Side chains at the interface of a minibinder and a Tox-REase-5 protein

Target, a bacterial Tox-REase-5 domain-containing protein: MSARSAAYQSRITGRPADINYVVAGVKFDGFDEERGALLEAKGPGYATFVRMGGSDTAKGLVSQAERQLDATSRKLPIEWHFAEEIAALAVIKLFKFRDVTHISVIYTP

Starting binder, 74 residues: LEERIRERILELYRRRASRAEVRRVFVESLPPDQTDRAVIHANAFYPHLQKGDRAGARAAVDVFIARNREYFRR

Modelled complex:
Amino acid sequence: MSARSAAYQSRITGRPADINYVVAGVKFDGFDEERGALLEAKGPGYATFVRMGGSDTAKGLVSQAERQLDATSRKLPIEWHFAEEIAALAVIKLFKFRDVTHISVIYTP
Amino acid sequence: LEERIRERILELYRRRASRAEVRRVFVESLPPDQTDRAVIHANAFYPHLQKGDRAGARAAVDVFIARNREYFRR
Repeated sequence: MSARSAAYQSRITGRPADINYVVAGVKFDGFDEERGALLEAKGPGYATFVRMGGSDTAKGLVSQAERQLDATSRKLPIEWHFAEEIAALAVIKLFKFRDVTHISVIYTP
Repeated sequence: LEERIRERILELYRRRASRAEVRRVFVESLPPDQTDRAVIHANAFYPHLQKGDRAGARAAVDVFIARNREYFRR
């Protein structure tokens, strides 16, 4: 993980970037106890990855989202925080197209 | 127009508005073809409202205004 991605993850979660939160064998970047929300951080440079990755990237993101939803039985809020607005826009559209619900897609610069 | 939109959104914070109302007001602030853009910003704002984090809520509004300024020049 790059230093920029690690810094972003730590800013989003409030914990060191090497700390994960695990639910039913599935990893999340963090957990906000006050709000009861599980956190995923997609740091700087991710927009280029999403644009270049094509259908394989889209399948991977949907697969990750589906595993997280299954792990939580859709009982806990899940937030995906993006450092880049273009990446957040691409992912919210992807989730609508693939009928992925119950995950908040968030632009957090 | 920007200042009216900012004050409308900050009033949501003061009233501790519901998630649905926050989403509705953000969506209404942009043209109908920009709903996804409004939603990603509403989702950034609402957690600060939940936690009573005034500074964070204000910062999220400032980002929303700055990123969407082209839609507020009326």

The target site combines a helix bearing Glu85, Ala88, Leu89, Ile92, Lys93 and Lys96 with a strand running through Val105, Ile106 and Tyr107. Asp32, Arg35, His81, Thr108 and Pro109 lie alongside. The binder meets this surface with helices 3 and 4.

All structures here are computed, and every gain, loss or tie is a calculated estimate rather than a measurement. Each mutant is compared with the parent, the best design so far, and swaps are always in the binder.

1. What does H41F/H48Y do in helix 3? Predicted affinity is lower. Phe41 still rests against target Tyr107 but cannot make histidine's hydrogen bond to Glu85, while position 48 has no steady contact as either residue. Binder Ile40 also loses its backbone hydrogen bond to Tyr107, and binder Lys51 its salt bridge to Asp32. Neither swap can be blamed individually.

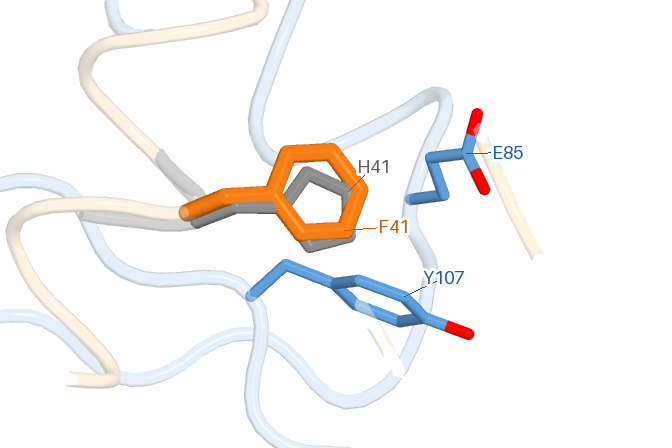
H41F beside target Glu85 and Tyr107, with the old side chain gray, the new one orange and target residues blue. Dashes in these pictures mark polar contacts in a single prediction; the text goes by what most predictions agree on, which may be fewer bonds.

2. How does V63Y fare in helix 4? It is predicted to be very harmful. Val63 sits against target Tyr107 and Pro109, whereas the mutant has no reliably modelled pose. A bulky ring may not fit there.

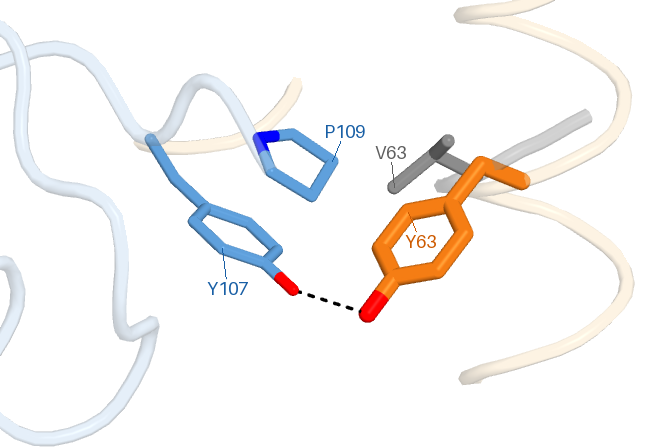
V63Y with target Tyr107 and Pro109.

3. What comes of H41F/P47R, both in helix 3? Predicted binding is essentially unchanged. Phe41 again gives up the hydrogen bond to target Glu85. Arg47 keeps proline's contact with target Arg35 and reaches His81, but brings like charges together. Binder Lys51 gains a salt bridge to Glu34, and binder Arg67 loses some packing, so gains and losses may cancel.

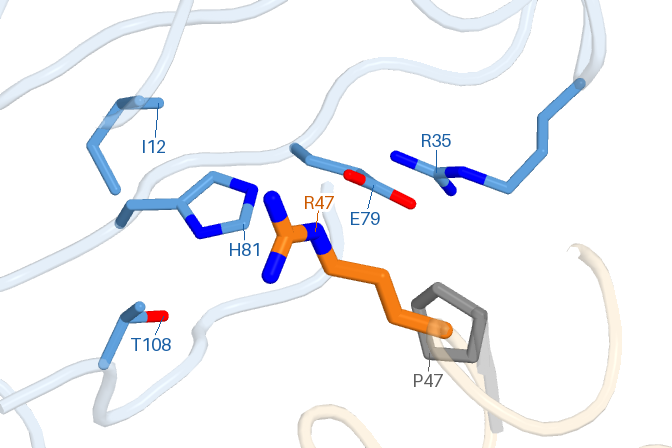
P47R among target Arg35, Glu79, His81 and Thr108.

4. What happens with D36T in helix 3? Predicted affinity is far lower, and the binder cannot be placed with confidence. Asp36 touches target Ile92 and forms salt bridges with Lys93 and Lys96. Neutral threonine cannot pair with those charges, which probably explains the loss.

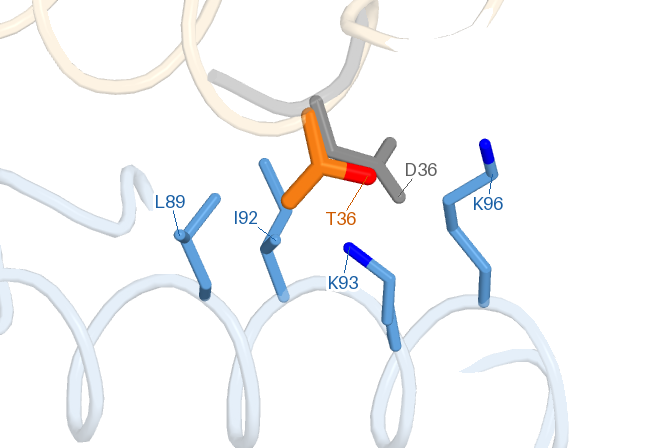
D36T laid onto the parent's pose, near target Ile92, Lys93 and Lys96.

5. What is the effect of I40W in helix 3? Predicted binding is sharply reduced. Ile40 nestles among target Ala88, Leu89, Ile92, Val105 and Tyr107, and its backbone hydrogen-bonds to that of Tyr107. Tryptophan yields no dependable pose and is probably too large for this hydrophobic hollow.

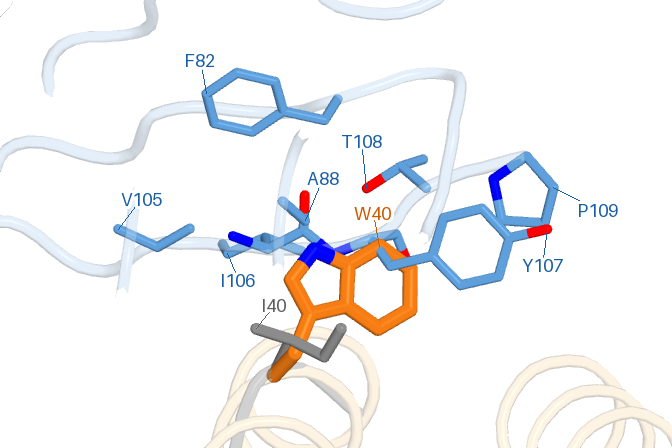
I40W overlaid on the parent's pose, with target Ala88, Val105 and Tyr107.

6. How does A44P/V63E, spanning helices 3 and 4, turn out? The pair is predicted to be very harmful, leaving the pose uncertain. Ala44 only grazes target Ile106 and Tyr107, while Val63 lies against Tyr107 and Pro109. Proline can distort a helix and is a plausible culprit, but this mutant cannot separate the swaps.

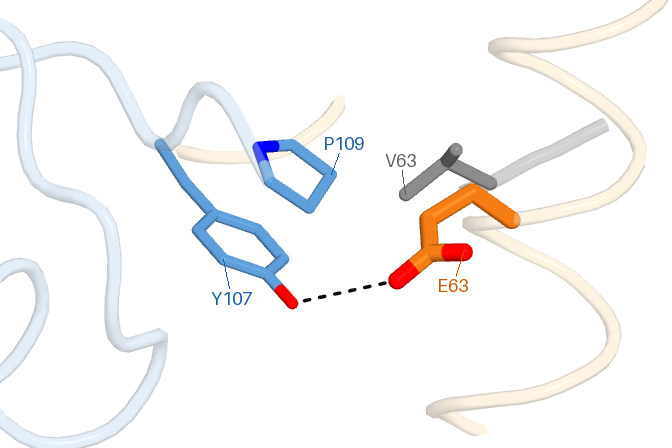
V63E next to target Tyr107 and Pro109.

7. What about D36N/I40V in helix 3? Predicted affinity is much lower, with no trustworthy pose. Asparagine resembles aspartate but lacks the charge that pairs with target Lys93 and Lys96, and valine offers the hollow less bulk. Losing the charge could be enough, judging by D36T.

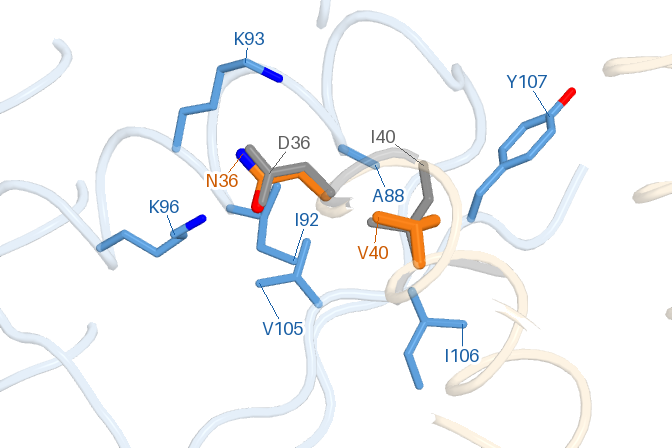
D36N/I40V placed on the parent's pose, with target Ala88, Ile92, Lys93, Lys96 and Val105.

8. What follows from D36E/R67M, in helices 3 and 4? Predicted binding is greatly reduced, and no clear pose emerges. Glutamate keeps the charge at 36 on a longer arm. Arg67 lies against target Tyr107 and forms a salt bridge with Glu85 that methionine cannot replace. That loss may matter, though the swaps are confounded.

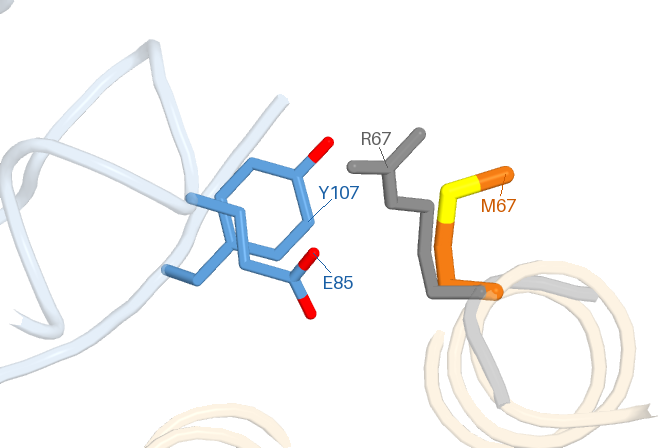
R67M superimposed on the parent's pose, beside target Glu85 and Tyr107.

9. What does A44G do in helix 3? Predicted affinity is much higher, and this mutant becomes the parent. Glycine, like alanine, only brushes target Ile106 and Tyr107, so the contacts do not explain the gain. Removing the methyl group might let the helix settle more comfortably against the strand.

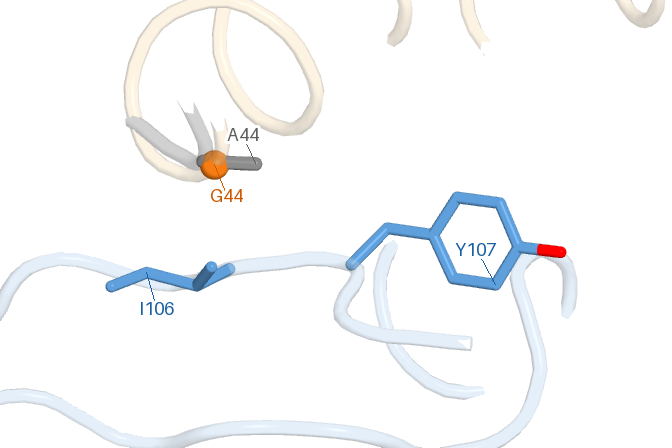
A44G facing target Ile106 and Tyr107.

10. How does P47Y/V63E, in helices 3 and 4, compare with this parent? Predicted binding is improved, and both swaps are carried forward. Where proline meets only target Arg35, Tyr47 also reaches His81 and Thr108. Glu63 preserves valine's packing on Tyr107 and Pro109 and adds a hydrogen bond to Tyr107. Binder Arg67 now hydrogen-bonds to Tyr107 too, while binder Lys51 loses some packing.

Either swap could supply the gain. Since Glu63 is accommodated here, suspicion in mutant 6 falls more heavily on Pro44.

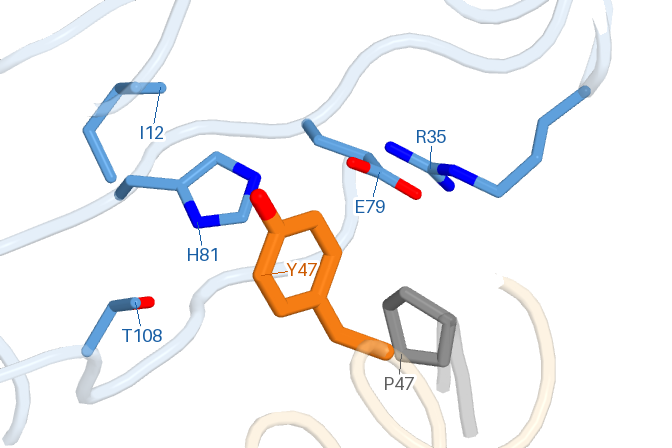
P47Y among target Arg35, Glu79, His81 and Thr108.

11. What results from D36S/R37I in helix 3? The combination is predicted to be very harmful, and its placement is unreliable. The parent's Asp36 pairs with target Lys93 and Lys96, while its Arg37 pairs with Glu85 and leans on Leu89. Serine and isoleucine remove both charges, a likely reason for the drop.

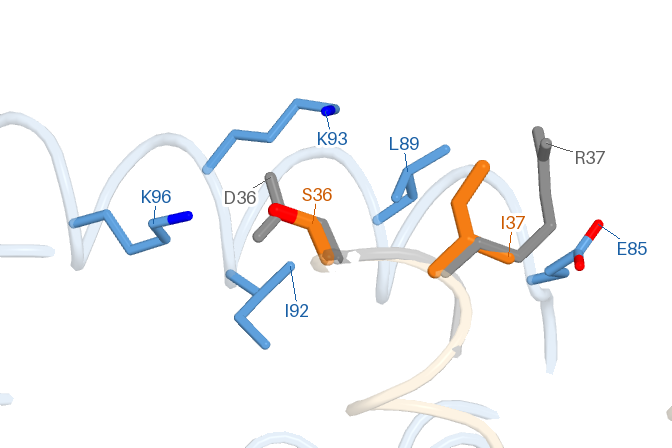
D36S/R37I laid onto the parent's pose, with target Glu85, Leu89, Lys93 and Lys96.

12. Where does R37K/I40V, in helix 3, stand? It is predicted to be harmless, and the parent stays. Lys37 keeps the salt bridge to target Glu85. Val40 loses touch with Leu89 but retains the rest of the hollow and the backbone hydrogen bond. This tolerance points toward Asn36 as the trouble in mutant 7, although the parents differ.

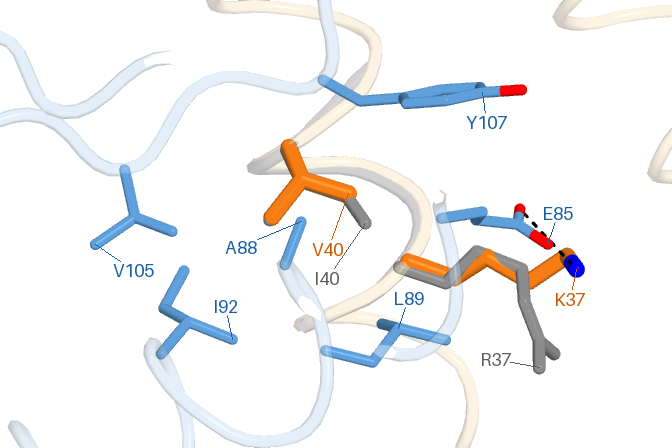
R37K/I40V with target Glu85, Ala88, Leu89, Ile92, Val105 and Tyr107.

13. What happens with I40Y in helix 3? Predicted affinity falls far lower. Isoleucine's fit between the target helix and strand gives way to an uncertain pose. Together with tryptophan and valine, this suggests a space suited to compact aliphatic side chains and too tight for large rings.

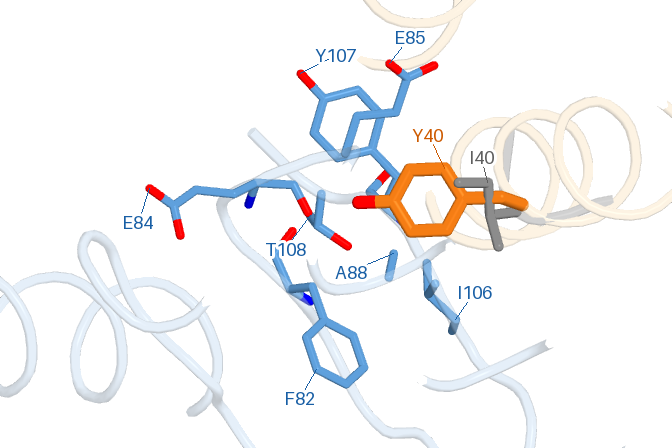
I40Y overlaid on the parent's pose, near target Glu85, Ala88, Ile106 and Tyr107.

14. How does D36K/H41N fare in helix 3? Predicted binding is strongly reduced. Lys36 forfeits the salt bridges and puts a positive charge near target Lys96, whereas Asn41 keeps histidine's contacts with Glu85 and Tyr107. Binder Val39, Ile40 and Asn43 each lose contact with part of the site, and new contacts around target Ile12, Thr108 and Pro109 do not compensate. Charge reversal is the likelier cause.

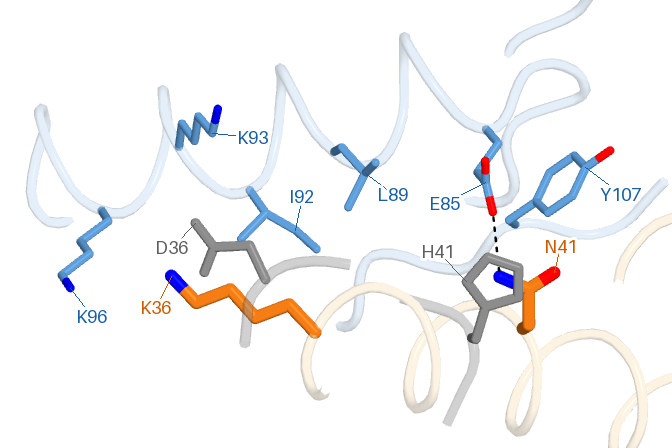
D36K/H41N with target Glu85, Lys93, Lys96 and Tyr107.

15. What does D36E/R37Q do in helix 3? Predicted affinity is about the same, so neither swap is kept. Glu36 retains the salt bridge to target Lys96 but only packs against Lys93. Gln37 trades the Glu85 salt bridge for a hydrogen bond and lets go of Leu89. An acid of either length can apparently serve at 36, which casts suspicion on Met67 in mutant 8, albeit on an earlier parent.

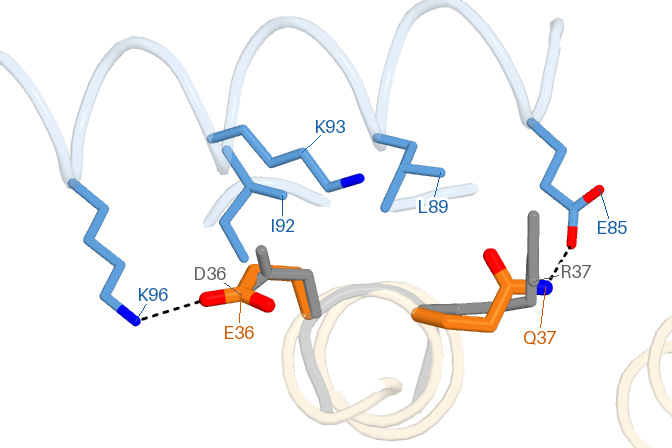
D36E/R37Q with target Glu85, Leu89, Lys93 and Lys96.

16. What comes of V39I in helix 3? The swap is predicted to be harmless, with no clear gain, and is not kept. Both side chains rest on target Ile92, and the extra carbon finds no new partner.

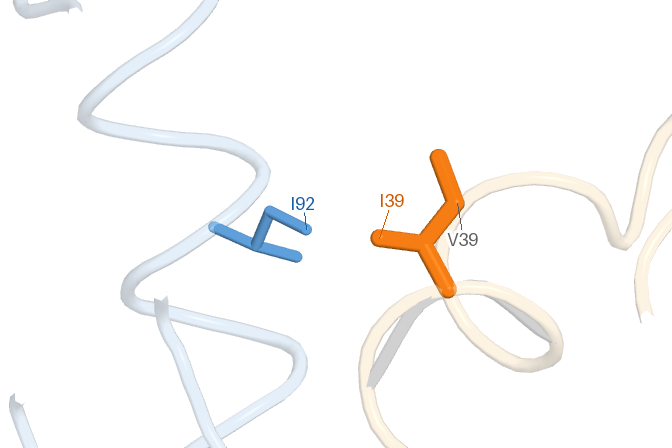
V39I against target Ile92.

17. How does R37K behave alone in helix 3? Predicted binding is effectively unchanged, and the parent stays. Lysine maintains the salt bridge to target Glu85 but loses arginine's packing on Glu85 and Leu89, and binder Asp36 no longer packs against Lys93. Those contacts seem dispensable.

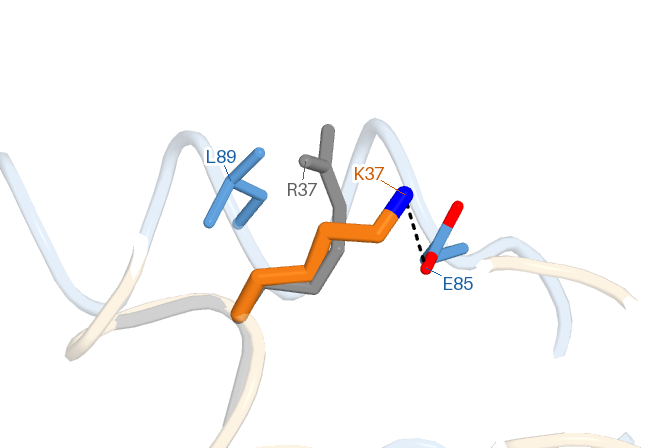
R37K beside target Glu85 and Leu89.

The best design overall is mutant 10, which carries A44G/P47Y/V63E. It has a confidently modelled interface and far higher predicted affinity than the start.

Final binder: LEERIRERILELYRRRASRAEVRRVFVESLPPDQTDRAVIHANGFYYHLQKGDRAGARAAVDEFIARNREYFRR

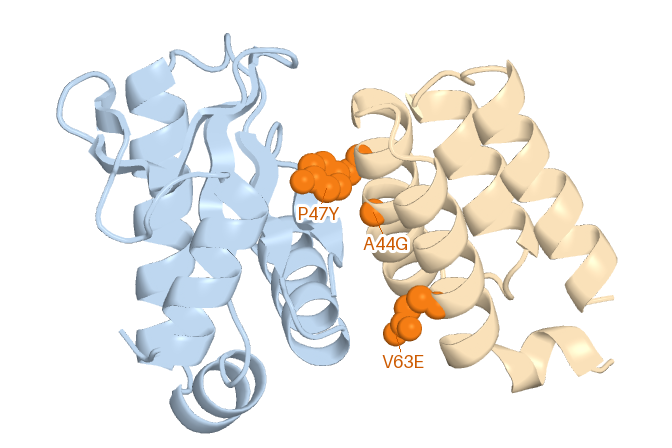
The final complex, with the target pale blue, the binder pale orange and side chains that differ from the start as orange spheres.

The predictions favor an acid at binder position 36, facing target Lys93 and Lys96, and a compact hydrophobic residue, isoleucine or valine, at 40. They favor glycine at 44, against the target strand. Tyr47 and Glu63 are favored as a pair, the first reaching target Arg35, His81 and Thr108, the second hydrogen-bonding to Tyr107.

Target Glu85 is met by polar partners at binder positions 37, 41 and 67. Arginine or lysine serves at 37, as does glutamine alongside Glu36. His41 and Arg67 are sensible to retain, though neither is changed alone. Position 39 accepts valine or isoleucine against target Ile92.

The predictions argue against neutral or positive residues at 36, large aromatic rings at 40 and tyrosine at 63. With less certainty, they also discourage proline at 44 and methionine at 67.